# An antibody Fv against a DUF4164 domain-containing protein

## The starting interface

The starting design was an antibody Fv that sat along a largely helical surface of its target, a DUF4164 domain-containing protein from Hyphomicrobiales. Every structure and binding outcome described here was computed, and none was measured. Residues are numbered sequentially along each chain.

Target sequence: MAGTRTLSEIEARIGIIQDNIRQLIEQATATSGAESEALVSDRIAQQTEELERLTHERDALAKKTS

Starting design: VH: QVQLVQSGAEVKKPGSSVKVSCKASGGSISSSIISWVRQAPGQGLEWMGWILPMVGATNYAQKFQGRVIITADESSNTAYMELNSLKSEDTAVYYCAKILSGYETGSPGLGIWVFGIWGQGTMVTVSS VL: DIVLTQTPLSLPVSLGDQASISCRSSQSLVNIIGDTELHWYLQKPGQSPKLLIYKASNRASGVPDRFSGSGSGTDFTLKISRVEAEDLGVYFCSQGLRYDSFTFGAGTKLELK

Modelled complex:
Amino acid sequence: MAGTRTLSEIEARIGIIQDNIRQLIEQATATSGAESEALVSDRIAQQTEELERLTHERDALAKKTS
Amino acid sequence: QVQLVQSGAEVKKPGSSVKVSCKASGGSISSSIISWVRQAPGQGLEWMGWILPMVGATNYAQKFQGRVIITADESSNTAYMELNSLKSEDTAVYYCAKILSGYETGSPGLGIWVFGIWGQGTMVTVSS
Amino acid sequence: DIVLTQTPLSLPVSLGDQASISCRSSQSLVNIIGDTELHWYLQKPGQSPKLLIYKASNRASGVPDRFSGSGSGTDFTLKISRVEAEDLGVYFCSQGLRYDSFTFGAGTKLELK
Repeated sequence: MAGTRTLSEIEARIGIIQDNIRQLIEQATATSGAESEALVSDRIAQQTEELERLTHERDALAKKTS
Repeated sequence: QVQLVQSGAEVKKPGSSVKVSCKASGGSISSSIISWVRQAPGQGLEWMGWILPMVGATNYAQKFQGRVIITADESSNTAYMELNSLKSEDTAVYYCAKILSGYETGSPGLGIWVFGIWGQGTMVTVSS
Repeated sequence: DIVLTQTPLSLPVSLGDQASISCRSSQSLVNIIGDTELHWYLQKPGQSPKLLIYKASNRASGVPDRFSGSGSGTDFTLKISRVEAEDLGVYFCSQGLRYDSFTFGAGTKLELK
């Protein structure tokens, strides 16, 4: 179980990360402040890195299971 | 390793528009932040905006808000930058660049806003 | 916008010299987590910019160790211990503190005397 993910599990995690990024951007535009924007900037970059990693994993798995 | 290849040089008249393409290979643009930066002849670098295609998010530099449109076509793995109402001051080389990730550097959790991979540039000349 | 001021704008050198380039920011580039969002690029003649140093002091892949970056807060320095011909070009500092605003220094041209 550990270290093996299904395509469905990976896609669900991708969806969560997409939603997190959307919410981060919405929150930043709704509240202004240098501290808030700096924190949001770090979080967007971190979430985008995870999104890139999961997307690569999804594509690799889809080739093997097709 | 991701590579970015841009469309060819263009000559435009004032008041017209230009659309520059940036095609990625060796990786998907869907989950990448693709940015556009320009450089007028003999001048420094000026950020224009970015897109994260998979989220449908764009951000534009204040100077270009209302004149620039950044889009992406995930099926062709290509990002686009369109600049409207061109003036002679818009004569520049236009670059696309990908934001670097910890995945690419081997340093997970890096979380940085830096332009790690650049296209070759597209010269846009605006003259009457 | 965060203003980055580079000095000098032109730096004439002989091959083998040590070179030092300064970048000063109008505000602190340290984020809440303590990371410094100051980066350096080299643009050789006729080429696109290439990343040299990220987060003030980290060399990008393939960058020789004669390049080093230092500083924090608002004052930053890029050093080249022994200038080689391939190092000639324009050096830019840049900041990425916020997701919606990125700025660059005006550049420092490293050129032969």

Heavy L52, M54 and V55 in CDR-H2 covered a patch formed by target Q18, I21, R22, T48 and L51. CDR-H3 faced the acidic target residues E49 and E52, with heavy K98 forming a salt bridge to E52, while heavy W113 lay against target S41, I44 and A45. The light chain met the target from A28 to I44, where light Y99 packed and light N31 hydrogen-bonded to target D42. Each step was compared with the baseline, the best design up to that point.

## CDR-H1 and target T48 to T55

Heavy S31G was predicted to be neutral and was not kept. The serine had packed against target L51, E52 and T55, whereas glycine only grazed these residues and T48. Heavy L52 gained contact with target L51. The serine side chain therefore appeared to contribute little.

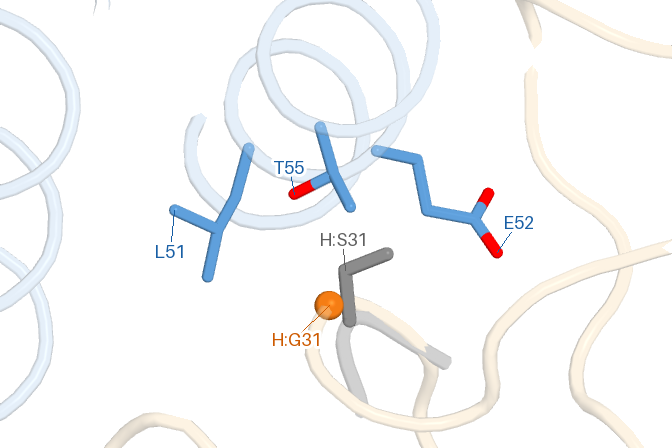
Heavy S31G is shown with target L51, E52 and T55, with the old side chain in gray, the new one in orange and target residues in blue, as in all the close-ups. Each close-up shows one of several predicted models, with close polar atoms joined by dashes; the text follows the consensus of the predictions, so the two can differ.

Heavy S31P outperformed the baseline in silico and replaced it. Proline packed on the same target residues as serine, L51, E52 and T55, and heavy L52 lost its packing on target T48, so the contacts alone did not explain the gain. Proline restricts the backbone and may have held the loop in a shape suited to the helix.

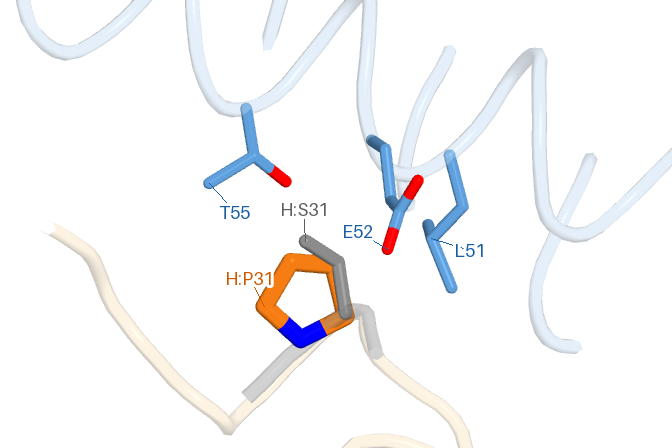
Heavy S31P is shown beside target L51, E52 and T55.

With heavy I33H, predicted binding was much weaker, and the change was rejected. Isoleucine had packed on target T48, but the histidine variant could not be placed on the target reliably. A wider, more polar ring may have fitted poorly in a space suited to an aliphatic side chain.

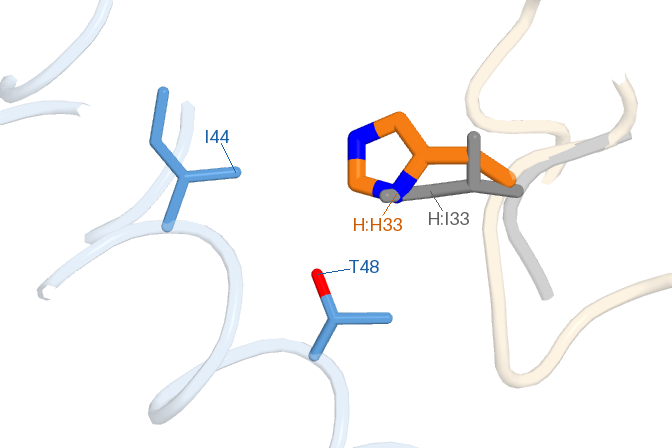
Heavy I33H is laid onto the earlier design's pose, near target I44 and T48.

## The light loops and CDR-H3 along target A34 to E49

Light D100Y left predicted affinity essentially unchanged and was not retained. The aspartate had placed its negative charge near target E37, and tyrosine instead packed on that glutamate and hydrogen-bonded to it. Although the pairing looked more favorable, the original repulsion had probably cost little.

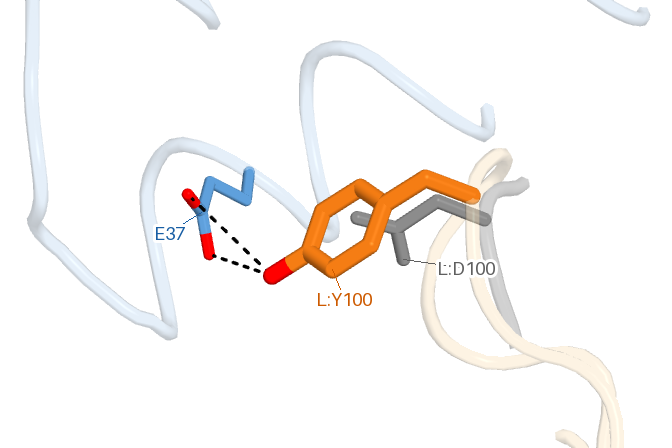
Light D100Y is shown next to target E37.

Heavy G102L underperformed the baseline by a wide margin in silico and was discarded. The glycine had only brushed target E49, yet with leucine no dependable binding arrangement emerged. The loop may have needed a backbone conformation that favors glycine, or lacked room for a side chain so near the helix.

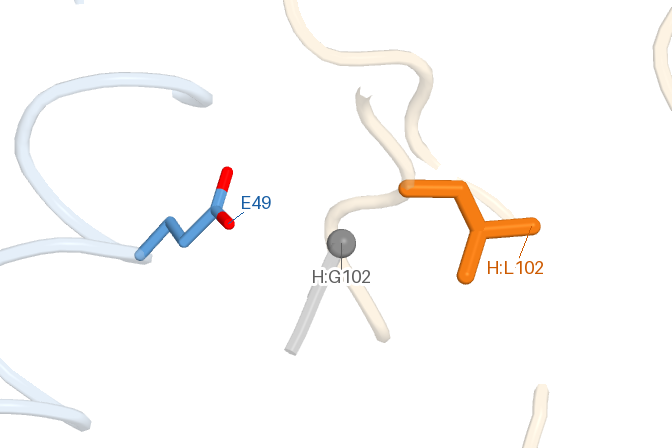
Heavy G102L is overlaid on the earlier design's pose, beside target E49.

Light I32S was predicted to bind better and became the baseline. In the preceding baseline, isoleucine had made only marginal contact with target A38 and D42. Serine packed on target L39 and hydrogen-bonded to D42 through both its backbone and its side chain. Light N31 also gained packing on target D42 and heavy G111 a backbone hydrogen bond to target E49, while light Y99 lost its packing on target V40. A small hydroxyl-bearing residue plausibly suited the target's carboxylate better than a branched hydrocarbon did.

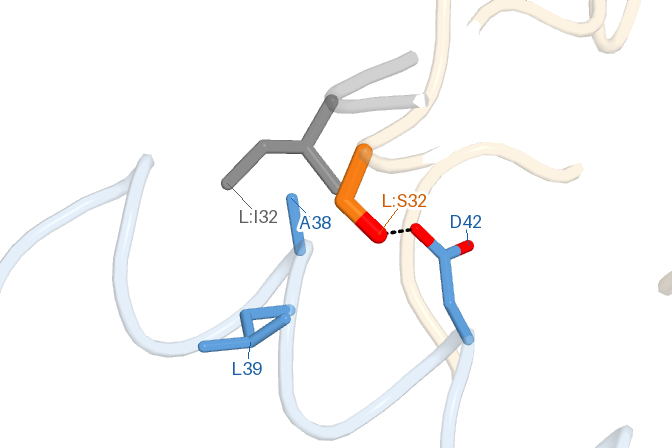
Light I32S is shown with target A38, L39 and D42.

Light R98K was predicted to be neutral, and arginine stayed. Arginine had packed on target A34 and E37, while lysine packed only on E37. Both carry a positive charge, and the additional reach to A34 seemed dispensable.

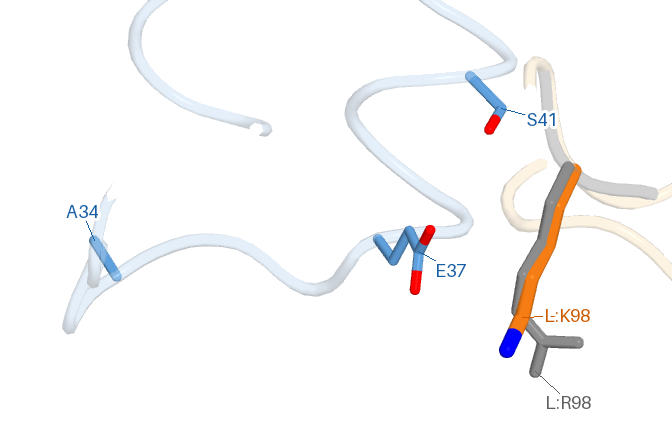
Light R98K is shown among target A34, E37 and S41.

## CDR-H3 and target A45 to R53

Heavy I112A performed about as well as the baseline in silico and was not adopted. Isoleucine and alanine each made only glancing contact with target A45, which suggested that bulk at this position added little to the interface.

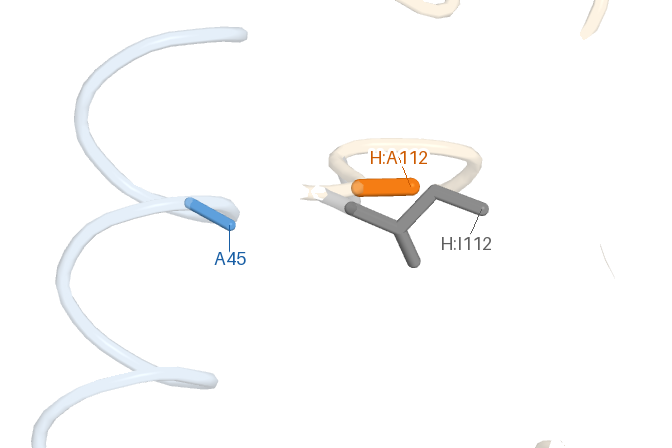
Heavy I112A is shown near target A45.

Predicted binding also held level with heavy G109T, which was set aside. Glycine had made a backbone hydrogen bond to target E49, which threonine merely skimmed. Heavy E104 no longer sat close to the like charge of target E52, possibly offsetting the lost bond. Unlike heavy G102, this glycine tolerated the side chain it was given.

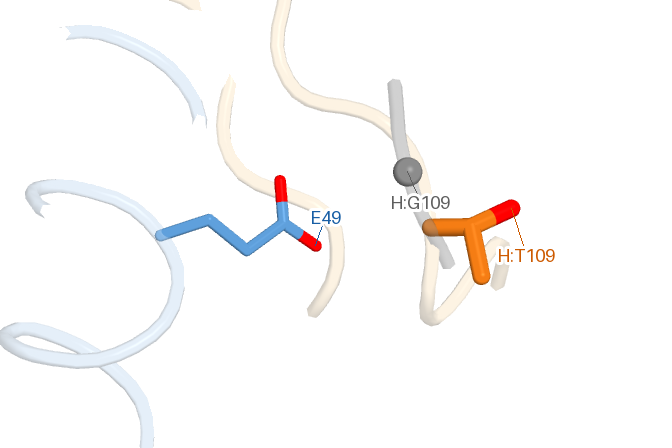
Heavy G109T is shown beside target E49.

Heavy S107A and L110E together had no clear effect on predicted affinity, and neither was kept. Position 107 remained at the fringe of target E49 with either residue. At position 110, slight contact by leucine gave way to a backbone hydrogen bond from glutamate to E49. That bond did not use the new acidic side chain, which had little obvious to offer an already acidic surface.

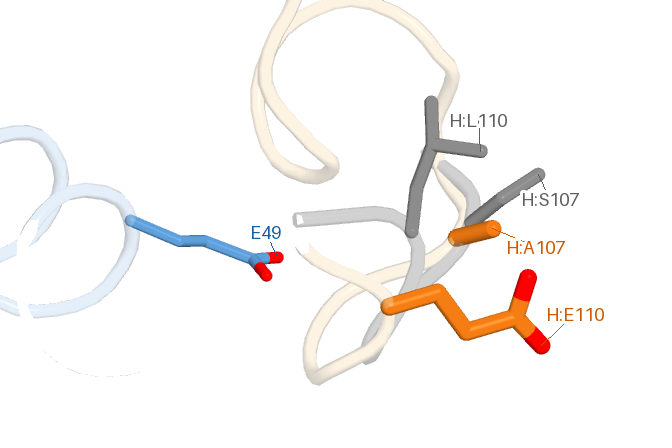
Heavy L110E and S107A are shown with target E49.

Predicted affinity rose when heavy I99R was combined with heavy P108Y, and both entered the baseline. Isoleucine had made no consistent target contact, whereas arginine packed on target E49 and formed salt bridges with E49 and E52. Proline at 108 had lightly touched E49, and tyrosine had no stable contact. The close approach of heavy E104 to target E52 disappeared, as did the packing of heavy Y103 on target R53 and the backbone hydrogen bond from heavy G109 to E49. A long, positive side chain between neighboring glutamates offered a plausible explanation, but the changes were not separated, and the tyrosine could have acted through loop shape.

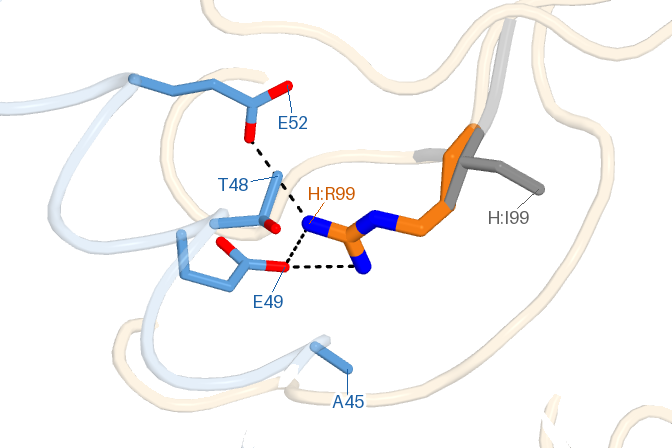
Heavy I99R is shown with target A45, T48, E49 and E52.

## CDR-L3 and the heavy loops

The pairing of heavy I112V with light Y99F was predicted to be neutral and was not carried forward. Valine, like isoleucine, scarcely reached target A45. Phenylalanine preserved the tyrosine's packing on target A28, E37, S41 and I44 and its backbone hydrogen bond to S41, but not its packing on V40. Elsewhere, heavy V55 gained a backbone hydrogen bond to target R22, and heavy S101 lost its hydrogen bond to target E52. The aromatic ring seemed able to do most of the work without the hydroxyl.

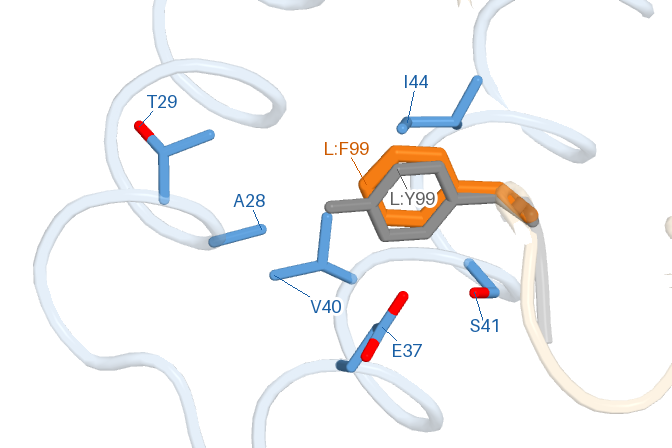
Light Y99F is shown with target A28, T29, E37, V40, S41 and I44.

Heavy I112V with light D100S matched the baseline in silico, and the pair was dropped. Valine again stayed at the edge of target A45. Serine replaced the like-charge approach to target E37 with backbone and side-chain hydrogen bonds. Light R98 gained a hydrogen bond to the backbone of target A34, while light S32 lost its packing on target L39, so local gains may have been balanced by a loss nearby.

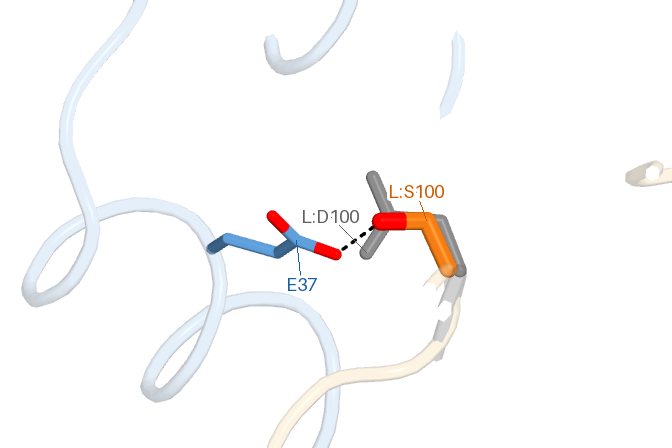
Light D100S is shown next to target E37.

Heavy R99Q together with light Y99A was predicted to be strongly deleterious, and the baseline stood. Glutamine lost the arginine's salt bridges to target E49 and E52 and only grazed T48. Alanine kept the packing and backbone hydrogen bond at target S41 but gave up the ring's contacts with A28, E37, V40 and I44.

The losses extended to the bonds that heavy S32 and K98 had made with target E52, and to the packing of heavy M54 on target Q18. New backbone hydrogen bonds from heavy G102 to target E52 and heavy G109 to target E49, and packing of heavy Y108 on target R53, did not compensate. Removing the charge, the ring or both could have caused the decline.

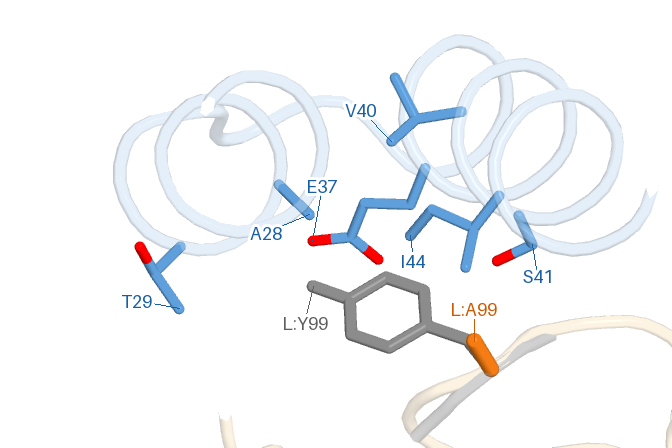
Light Y99A is shown with target A28, T29, E37, V40, S41 and I44.

Predicted affinity fell sharply with heavy V55K and R99I, and both were rejected. Valine had packed on target Q18, I21 and R22, and arginine had paired with target E49 and E52. The variant had no trustworthy modelled position on the target. Earlier baselines had docked with isoleucine at 99, which cast suspicion on the lysine, a long cation introduced near target I21 and the positive R22. Its effect was not isolated, however.

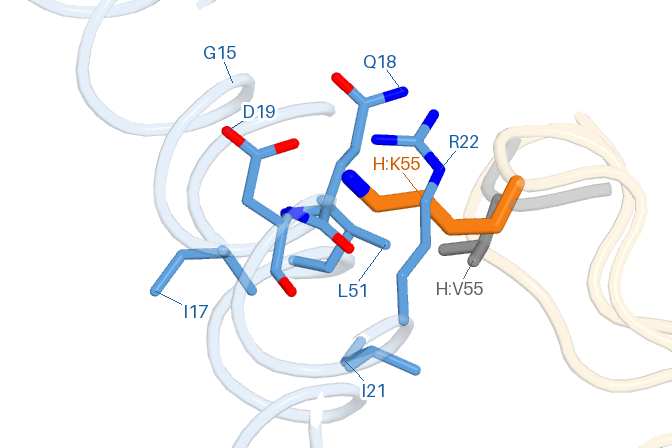
Heavy V55K is laid onto the earlier design's pose, with target G15, I17, Q18, D19, I21, R22 and L51.

Light D100S on its own was predicted to bind about as well as the baseline and was not kept. Serine again hydrogen-bonded to target E37 in place of the like-charge contact. Light R98 bonded to the backbone of target A34 and heavy W113 gained packing on target S41, but heavy S101 lost its bond to target E52 and light S32 its packing on target L39. As with tyrosine, removing the acid brought no net predicted benefit.

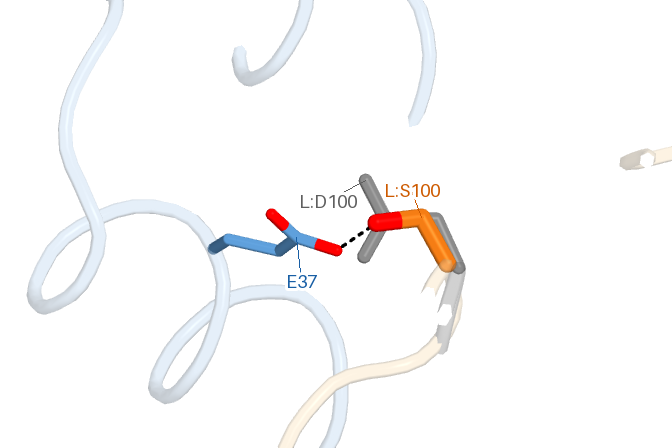
Light D100S is shown beside target E37.

Light Y99F alone left predicted binding much the same, and tyrosine remained. Phenylalanine reproduced the packing on target A28, E37, V40, S41 and I44, as well as the backbone hydrogen bond to S41. This supported the inference that the hydroxyl was dispensable.

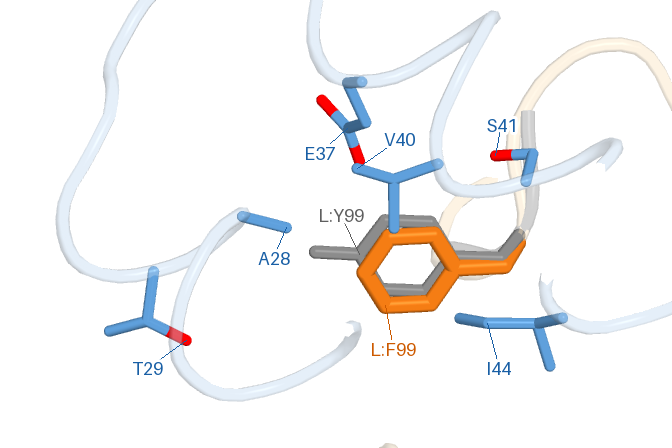
Light Y99F is shown among target A28, T29, E37, V40, S41 and I44.

## The interface as a whole

The best design carried heavy S31P, I99R and P108Y and light I32S. It was predicted to bind far better than the starting design, and its interface was modelled with confidence.

Final design: VH: QVQLVQSGAEVKKPGSSVKVSCKASGGSISPSIISWVRQAPGQGLEWMGWILPMVGATNYAQKFQGRVIITADESSNTAYMELNSLKSEDTAVYYCAKRLSGYETGSYGLGIWVFGIWGQGTMVTVSS VL: DIVLTQTPLSLPVSLGDQASISCRSSQSLVNSIGDTELHWYLQKPGQSPKLLIYKASNRASGVPDRFSGSGSGTDFTLKISRVEAEDLGVYFCSQGLRYDSFTFGAGTKLELK

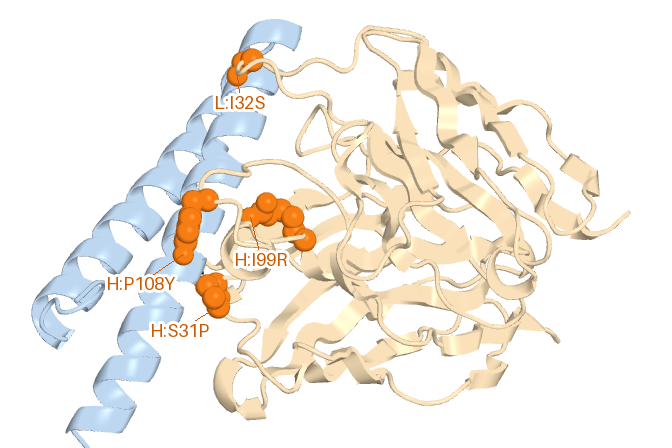
The whole final complex is shown with the target in pale blue, the binder in pale orange and the side chains that differ from the start as orange spheres.

The predictions favored positive side chains facing target E49 and E52, supplied by heavy K98 and R99, although R99 was introduced only alongside Y108. They also favored a small hydrogen-bonding residue at light 32 against target D42, and proline at heavy 31 against target L51, E52 and T55. Nonpolar packing came from heavy I33 on target T48, heavy L52, M54 and V55 around target Q18 and I21, and heavy W113 on target I44 and A45. Either tyrosine or phenylalanine served at light 99, across target A28 and E37 to I44.

The substitutions tried at heavy 107, 109, 110 and 112 and at light 98 and 100 made little predicted difference, even when they relieved a like-charge contact. The predictions argued against histidine at heavy 33 and leucine in place of heavy G102. They also disfavored losing heavy R99 together with either the aromatic ring at light 99 or the compact, nonpolar side chain at heavy 55.